# A nanobody against the aromatic face of a DUF1905 protein

Exposed aromatic rings need to be covered without stranding the charges around them. That is the problem posed by this bacterial DUF1905 domain-containing protein, where tryptophans, tyrosine and phenylalanine lie among arginine, lysine and aspartate side chains.

Target: MSYRFSAKIWQYKTAGGWYFVSVPERLSKEIRKCNKDLEQGWGRLKARVKTGSSEWDTAIWYDSKMVSYILPLNAPIRRKENLITGMRIVVEVRV

Starting nanobody: QVQLQESGGGLVQPGGSLRLSCAASGTIDGLINMGWYRQAPGKERELVASIRYNGDTKYAESVEGRFTISRDNVKNTLYLQMNSLKPEDTAMYYCRDLVTGSWGQGTQVTVSS

Backbone model:
Amino acid sequence: MSYRFSAKIWQYKTAGGWYFVSVPERLSKEIRKCNKDLEQGWGRLKARVKTGSSEWDTAIWYDSKMVSYILPLNAPIRRKENLITGMRIVVEVRV
Amino acid sequence: QVQLQESGGGLVQPGGSLRLSCAASGTIDGLINMGWYRQAPGKERELVASIRYNGDTKYAESVEGRFTISRDNVKNTLYLQMNSLKPEDTAMYYCRDLVTGSWGQGTQVTVSS
Repeated sequence: MSYRFSAKIWQYKTAGGWYFVSVPERLSKEIRKCNKDLEQGWGRLKARVKTGSSEWDTAIWYDSKMVSYILPLNAPIRRKENLITGMRIVVEVRV
Repeated sequence: QVQLQESGGGLVQPGGSLRLSCAASGTIDGLINMGWYRQAPGKERELVASIRYNGDTKYAESVEGRFTISRDNVKNTLYLQMNSLKPEDTAMYYCRDLVTGSWGQGTQVTVSS
């Protein structure tokens, strides 16, 4: 299944930290309902992600406190797509 | 590609302790989500302990209370402190980067009765 959404880039801890987008809550509930039996530890789902001109394999994790999957954005992708904290991007996630 | 190198395995008597280390290098945004797995002869690889970006941890029931996962995000190193070791803990132990799915090469832990 492929899911498309817009989300803001956020950073966990400001120095040397990790960068993420959150999958919107309503969409996260749909993903989990359809894929719960495929989740690994920590609500991990394998995912293929597309944004801008980049497409790569990664994973998303369900965060019960946020009631959302979070998607990491690695440094090569951020550099290639000029992604920074606070920017809103369109993301396509295939699980 | 992240590279993972485990160390600290060895031969130990029942009741003993070992500390495993996993050094991460390569293209890294830090240790976001990491895990320790183990594989005993003739068995499938199983999750032993995991740690999330926010510090939350989980343990296999068989090791809870005896093993402690931790990491140093400055040094990009993951640790597993193994106390009160039992013969059934004998296995090859692997570090895994849960973002990329990459595995280390493993370090052998042998607990002789």

Structures and outcomes here come from computation, and no assay has tested them. Numbering is sequential along each chain, not by an antibody scheme. All mutations are in the nanobody, and each design is built on and compared with the best design so far.

## The binding loops and the target's tryptophans

Mutating Asn33 to Arg in CDR1 and Ser50 to Thr in CDR2 gives a predicted loss. Originally, Asn33 rests against target Trp61 and Ser50 hydrogen-bonds to target Trp42. The mutant cannot be placed reliably, so its contacts are unknown.

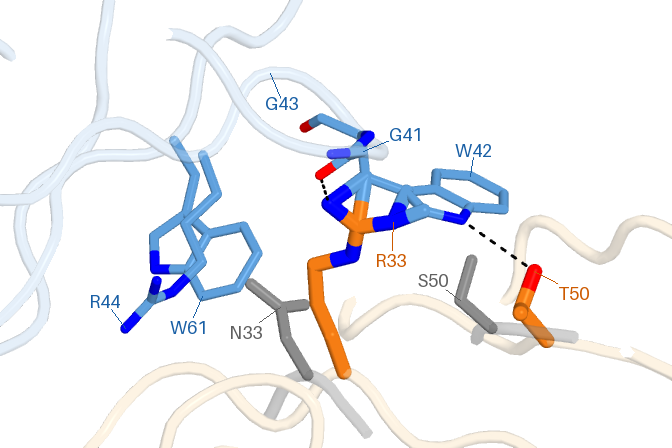
Asn33 to Arg and Ser50 to Thr near target Trp42, Arg44 and Trp61, with old side chains gray, new ones orange and the target blue. Throughout, dashed lines are the polar contacts of just the one model drawn; the text follows the consensus of the predictions, so the two can differ.

In CDR3, Leu98 to Ile with Gly101 to Asn leaves the prediction level. Ile98 keeps leucine's contact with target Trp61 but loses the packing and backbone hydrogen bond to Arg44. Asn101 finds no lasting partner.

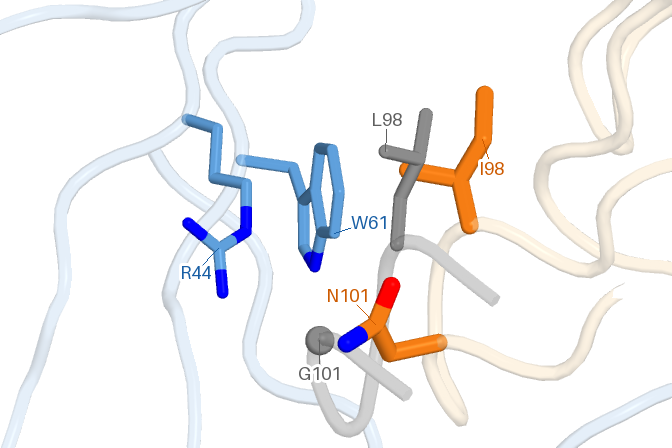
Leu98 to Ile and Gly101 to Asn, with target Arg44 and Trp61.

Leu31 to Phe in CDR1 and Arg96 to Asn in CDR3 make little predicted difference. Either residue at 31 only grazes target Trp18. Asn96 removes a positive charge near target Arg44, which should ease repulsion, but makes no stable contact.

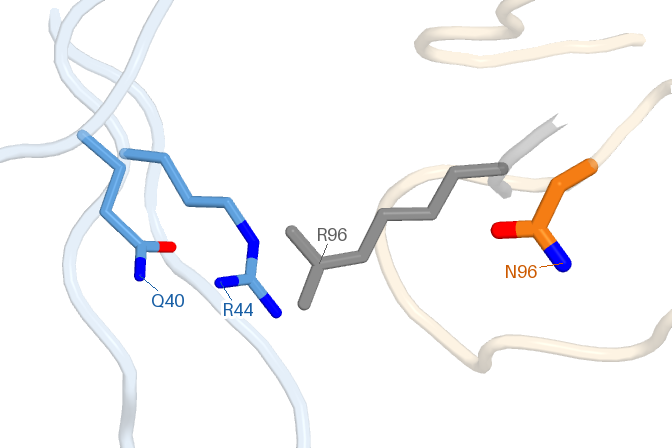
Arg96 to Asn, with target Gln40 and Arg44.

The design with Ile32 to Tyr in CDR1 and Asn54 to Met in CDR2 comes out behind in the prediction. Ile32 lies against target Trp18 and Phe20, and Asn54 against Tyr12. Larger side chains may crowd these rings, though no dependable structure shows this.

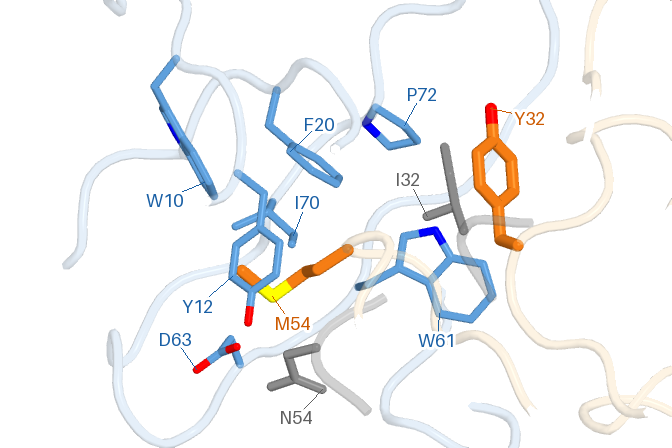
Ile32 to Tyr and Asn54 to Met, with target Tyr12, Phe20 and Trp61.

With Asp29 to Gln in CDR1 and Thr57 to Pro in CDR2, binding is less likely, by the model. Asp29 forms a salt bridge with target Arg78 and hydrogen-bonds to the backbone of Ala75, while Thr57 only skims Trp42. Neutral glutamine cannot form that bridge, but proline could also distort the backbone, and the mutant's placement is uncertain.

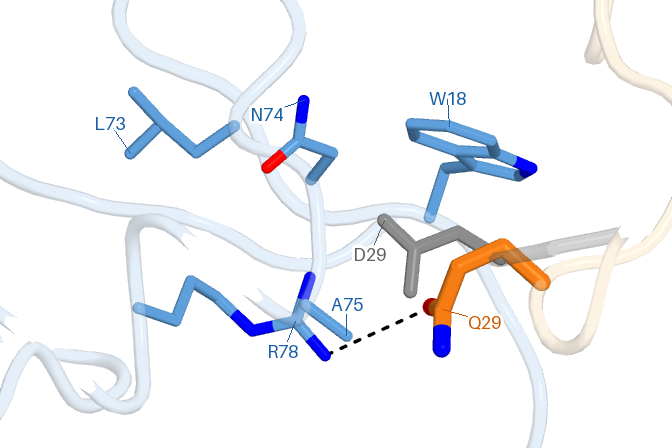
Asp29 to Gln, with target Trp18, Asn74, Ala75 and Arg78.

Arg52 to Lys and Asp56 to Glu, both in CDR2, bring a predicted loss despite preserving charge. Both original residues touch target Trp42, and Arg52 hydrogen-bonds to the backbones of Trp42 and Tyr62. Lysine may be unable to replace arginine's flat, branched donor group, although no trustworthy complex emerges. The starting nanobody remains the best design so far.

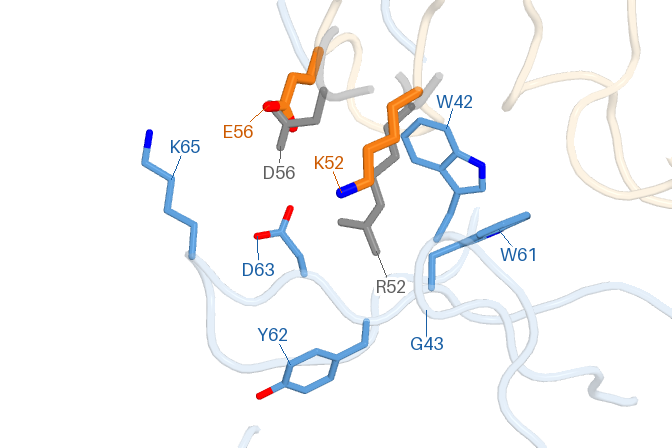
Arg52 to Lys and Asp56 to Glu, with target Trp42, Tyr62 and Asp63.

## CDR1 and CDR3 around target Trp18, Arg44 and Trp61

Gly30 to Pro in CDR1 with Gly101 to Asp comes out ahead in the prediction, and both are carried forward. The glycines hardly reach the target. Pro30 sits against target Trp18 and takes over a backbone hydrogen bond to it from binder Asp29, while Asp101 forms salt bridges with target Arg44 and Lys46. Either mutation could account for the gain.

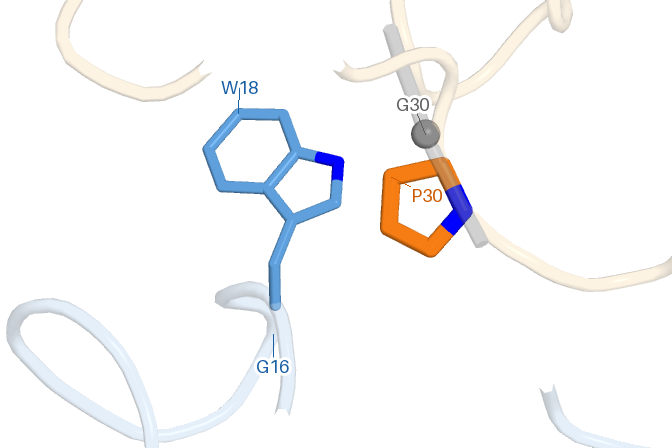
Gly30 to Pro, with target Gly16 and Trp18.

Leu31 to Lys makes the nanobody less likely to bind, by the model. Both side chains merely brush target Trp18, so the contacts do not explain the loss.

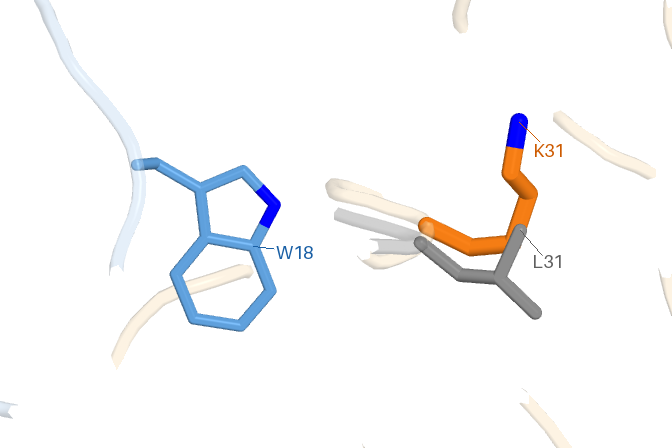
Leu31 to Lys, with target Trp18.

Shortening Leu98 to Val is a predicted loss. Leu98 makes a backbone hydrogen bond to target Arg44, and the mutant has no reliable placement. Since isoleucine was tolerated in an earlier pair, reduced reach seems a likelier cause than branching near the backbone.

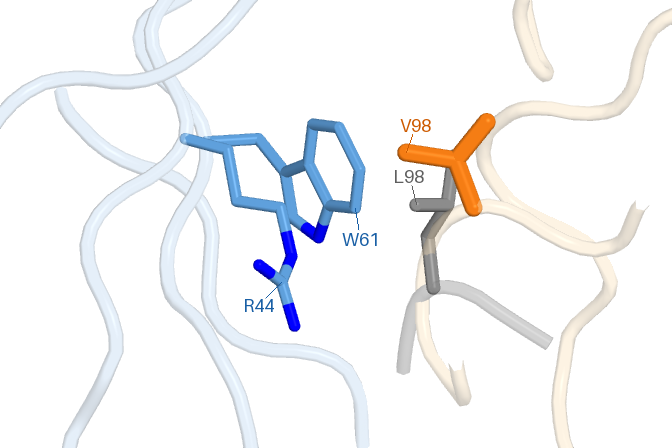
Leu98 to Val, with target Arg44 and Trp61.

Val99 to Ile in CDR3 has no appreciable predicted effect. The larger side chain keeps the contact with target Trp61 and also reaches Pro72, without evident benefit.

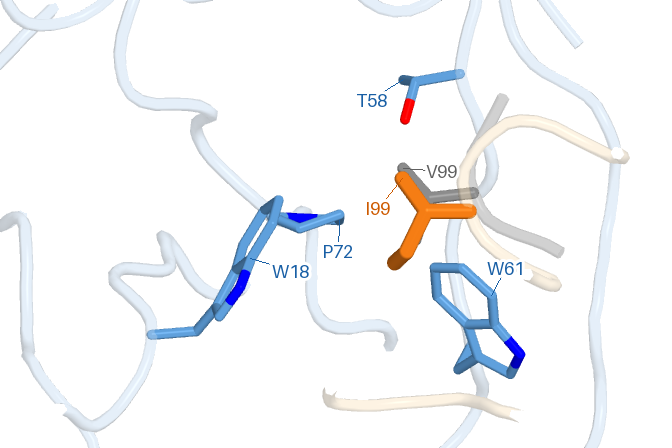
Val99 to Ile, with target Trp61 and Pro72.

Ile28 to Leu and Pro30 to Glu in CDR1 also leave the prediction about even. Leu28 gives up contact with target Ala75, and Glu30 leaves Trp18 to graze Asn74, suggesting that the lost contacts are dispensable. The Pro30 and Asp101 variant remains the best design so far.

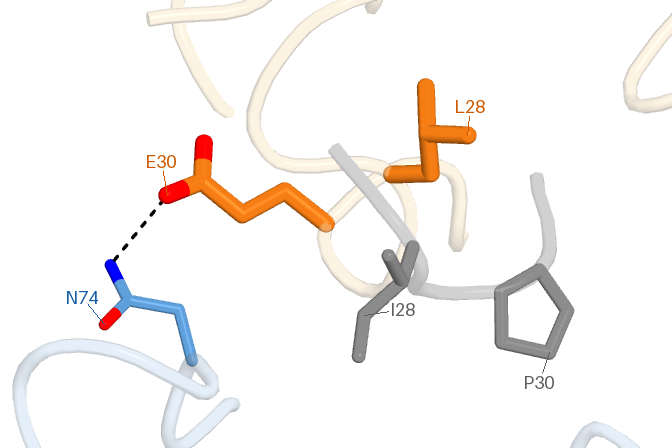
Ile28 to Leu and Pro30 to Glu near target Asn74, with the old binder laid onto the new pose.

Asn33 to Phe comes out far ahead in the prediction and is kept. Position 33 still meets target Trp61, now with an aromatic ring that plausibly covers the indole better than a small polar amide does. Binder Arg52 also gains a salt bridge with target Asp63, and binder Leu98 settles against target Arg44.

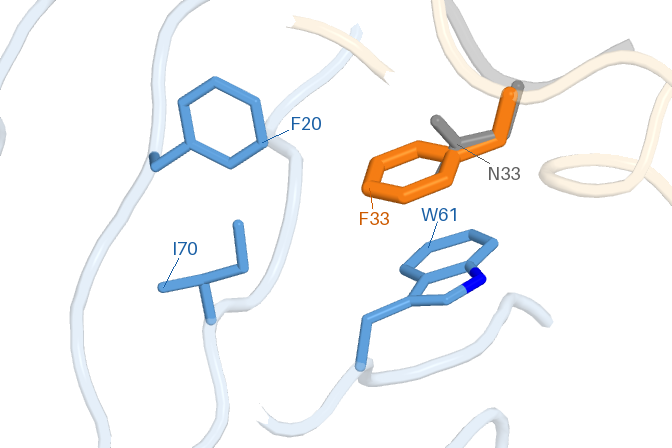
Asn33 to Phe, with target Phe20, Trp61 and Ile70.

Pro30 to Gly together with Ile32 to Pro is a predicted tie, and is not adopted. Gly30 draws back from target Trp18, and Pro32 keeps Trp18 but loses Phe20. Neighbours may compensate: binder Asp29 recovers its backbone hydrogen bond to Trp18, and binder Phe33 reaches Phe20.

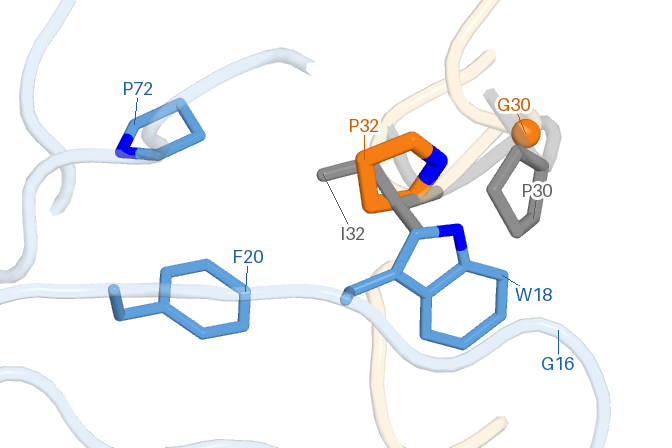
Pro30 to Gly and Ile32 to Pro, with target Trp18, Phe20 and Pro72.

Leu31 to Phe with Met34 to Ala, both in CDR1, gives a predicted gain and becomes the best design so far. Neither original residue engages the target consistently, and afterwards only Phe31 brushes Trp18. The effect may be indirect, through loop shape: binder Tyr53 and framework Arg71 and Asn73 now lie against target Trp18, while Pro30 loosens. Phe31 brought no gain in its earlier pairing, and neither mutation is tested alone.

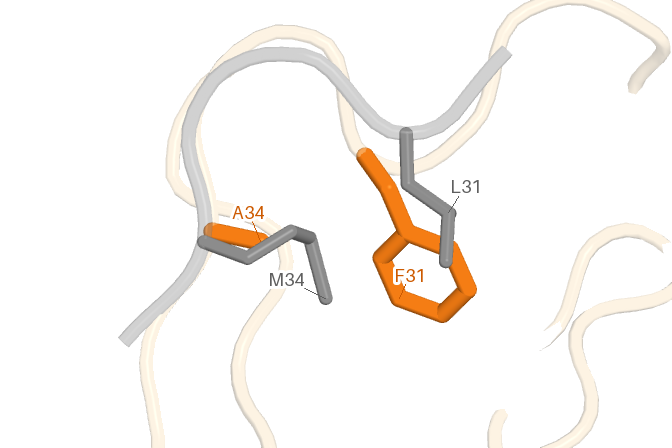
Leu31 to Phe and Met34 to Ala, with no target residue close enough to draw.

## CDR1 and CDR2 over the aromatic cluster

Phe33 to Gly falls far behind in the prediction. The ring contacts target Trp42 and Trp61, whereas glycine scarcely reaches Trp61. The salt bridge from binder Arg52 to target Asp63 also disappears, as does the backbone hydrogen bond from binder Val99 to target Thr58. The ring thus appears to support neighbouring interactions too.

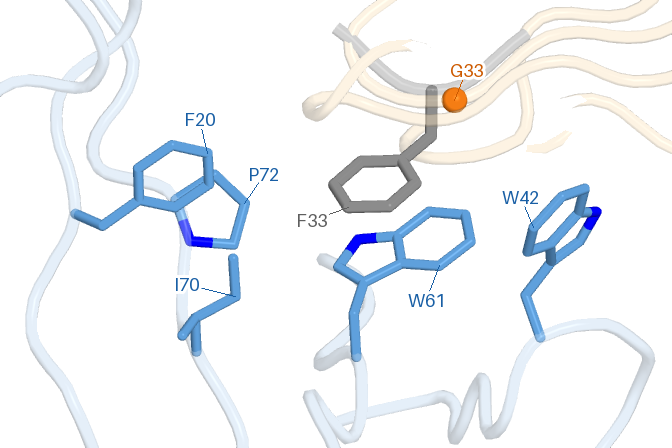
Phe33 to Gly, with target Phe20, Trp42 and Trp61.

After Asn54 to Gly, the model finds binding less likely. Asparagine rests against target Tyr12, and glycine all but loses that contact. Lost coverage or a looser CDR2 could be responsible.

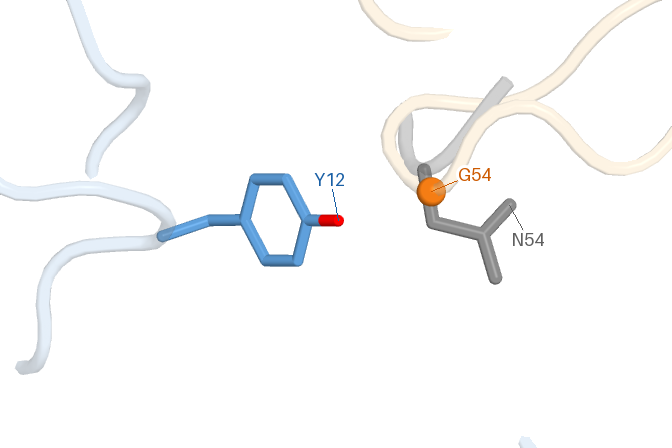
Asn54 to Gly, with target Tyr12.

Pro30 to Arg with Ile32 to Phe produces a large predicted loss. Arg30 improves on proline's now faint contact, lying against target Trp18 and hydrogen-bonding to the Gly16 backbone. Phe32, however, trades target Phe20 for Pro72, and binder Asp29 slips off Trp18. The bulkier pair may misalign CDR1.

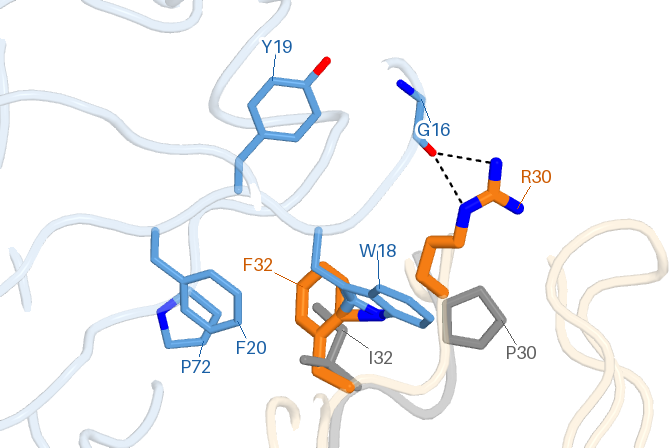
Pro30 to Arg and Ile32 to Phe, with target Gly16, Trp18, Phe20 and Pro72.

Ile32 to Asp with Asp101 to Gly also lands far behind in the prediction. Asp32 loses target Phe20 and puts a charge against Trp18, where shedding water is probably costly. Asp101, by now only marginally touching target Arg44 and Lys46, gives way to a glycine with no stable contact. Binder Phe33 also shifts from target Trp42 toward Phe20.

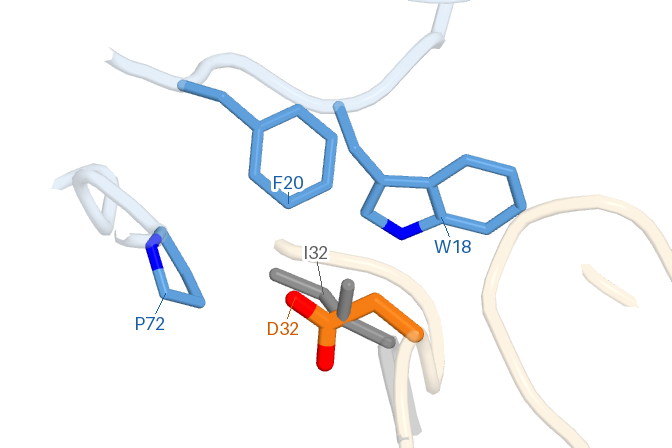
Ile32 to Asp, with target Trp18, Phe20 and Pro72.

## What the target asks of a binder

The best design overall carries Gly30 to Pro, Leu31 to Phe, Asn33 to Phe, Met34 to Ala and Gly101 to Asp. It comes out far ahead of the start in the prediction, with a confidently modelled interface.

Final nanobody: QVQLQESGGGLVQPGGSLRLSCAASGTIDPFIFAGWYRQAPGKERELVASIRYNGDTKYAESVEGRFTISRDNVKNTLYLQMNSLKPEDTAMYYCRDLVTDSWGQGTQVTVSS

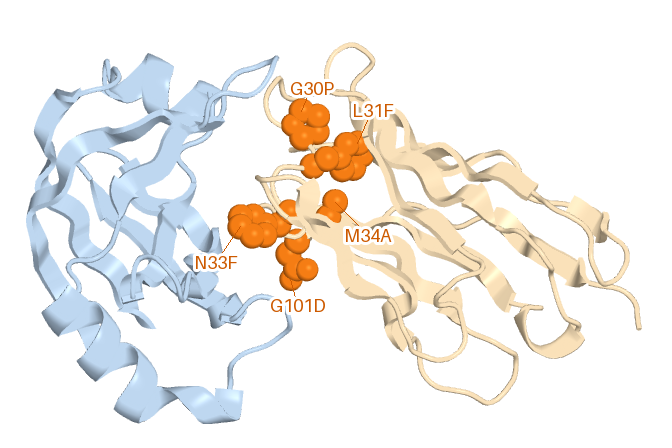
The whole complex, with the target pale blue, the binder pale orange and side chains that differ from the start as orange spheres.

The predictions most clearly favor an aromatic ring at binder position 33, against target Trp42 and Trp61. Single mutations also support leucine over valine at 98, beside target Arg44, and asparagine over glycine at 54, against target Tyr12. Position 99 accepts valine or isoleucine.

With less direct evidence, they favor a compact nonpolar residue at 32, over target Trp18 and Phe20. They also favor keeping the binder's Asp29 paired with target Arg78 and its Arg52 with target Asp63. Binder Tyr53, never mutated, spans target Tyr12, Trp18, Phe20 and Ile70. An acid at 101 complements target Arg44 and Lys46, although its salt bridges do not persist.

The predictions argue against glycine at 33 and lysine at 31 and, from paired mutations only, against arginine at 33 and bulky or acidic residues at 32. Overall, they favor close-fitting nonpolar cover for the target's rings, with complementary charges around them.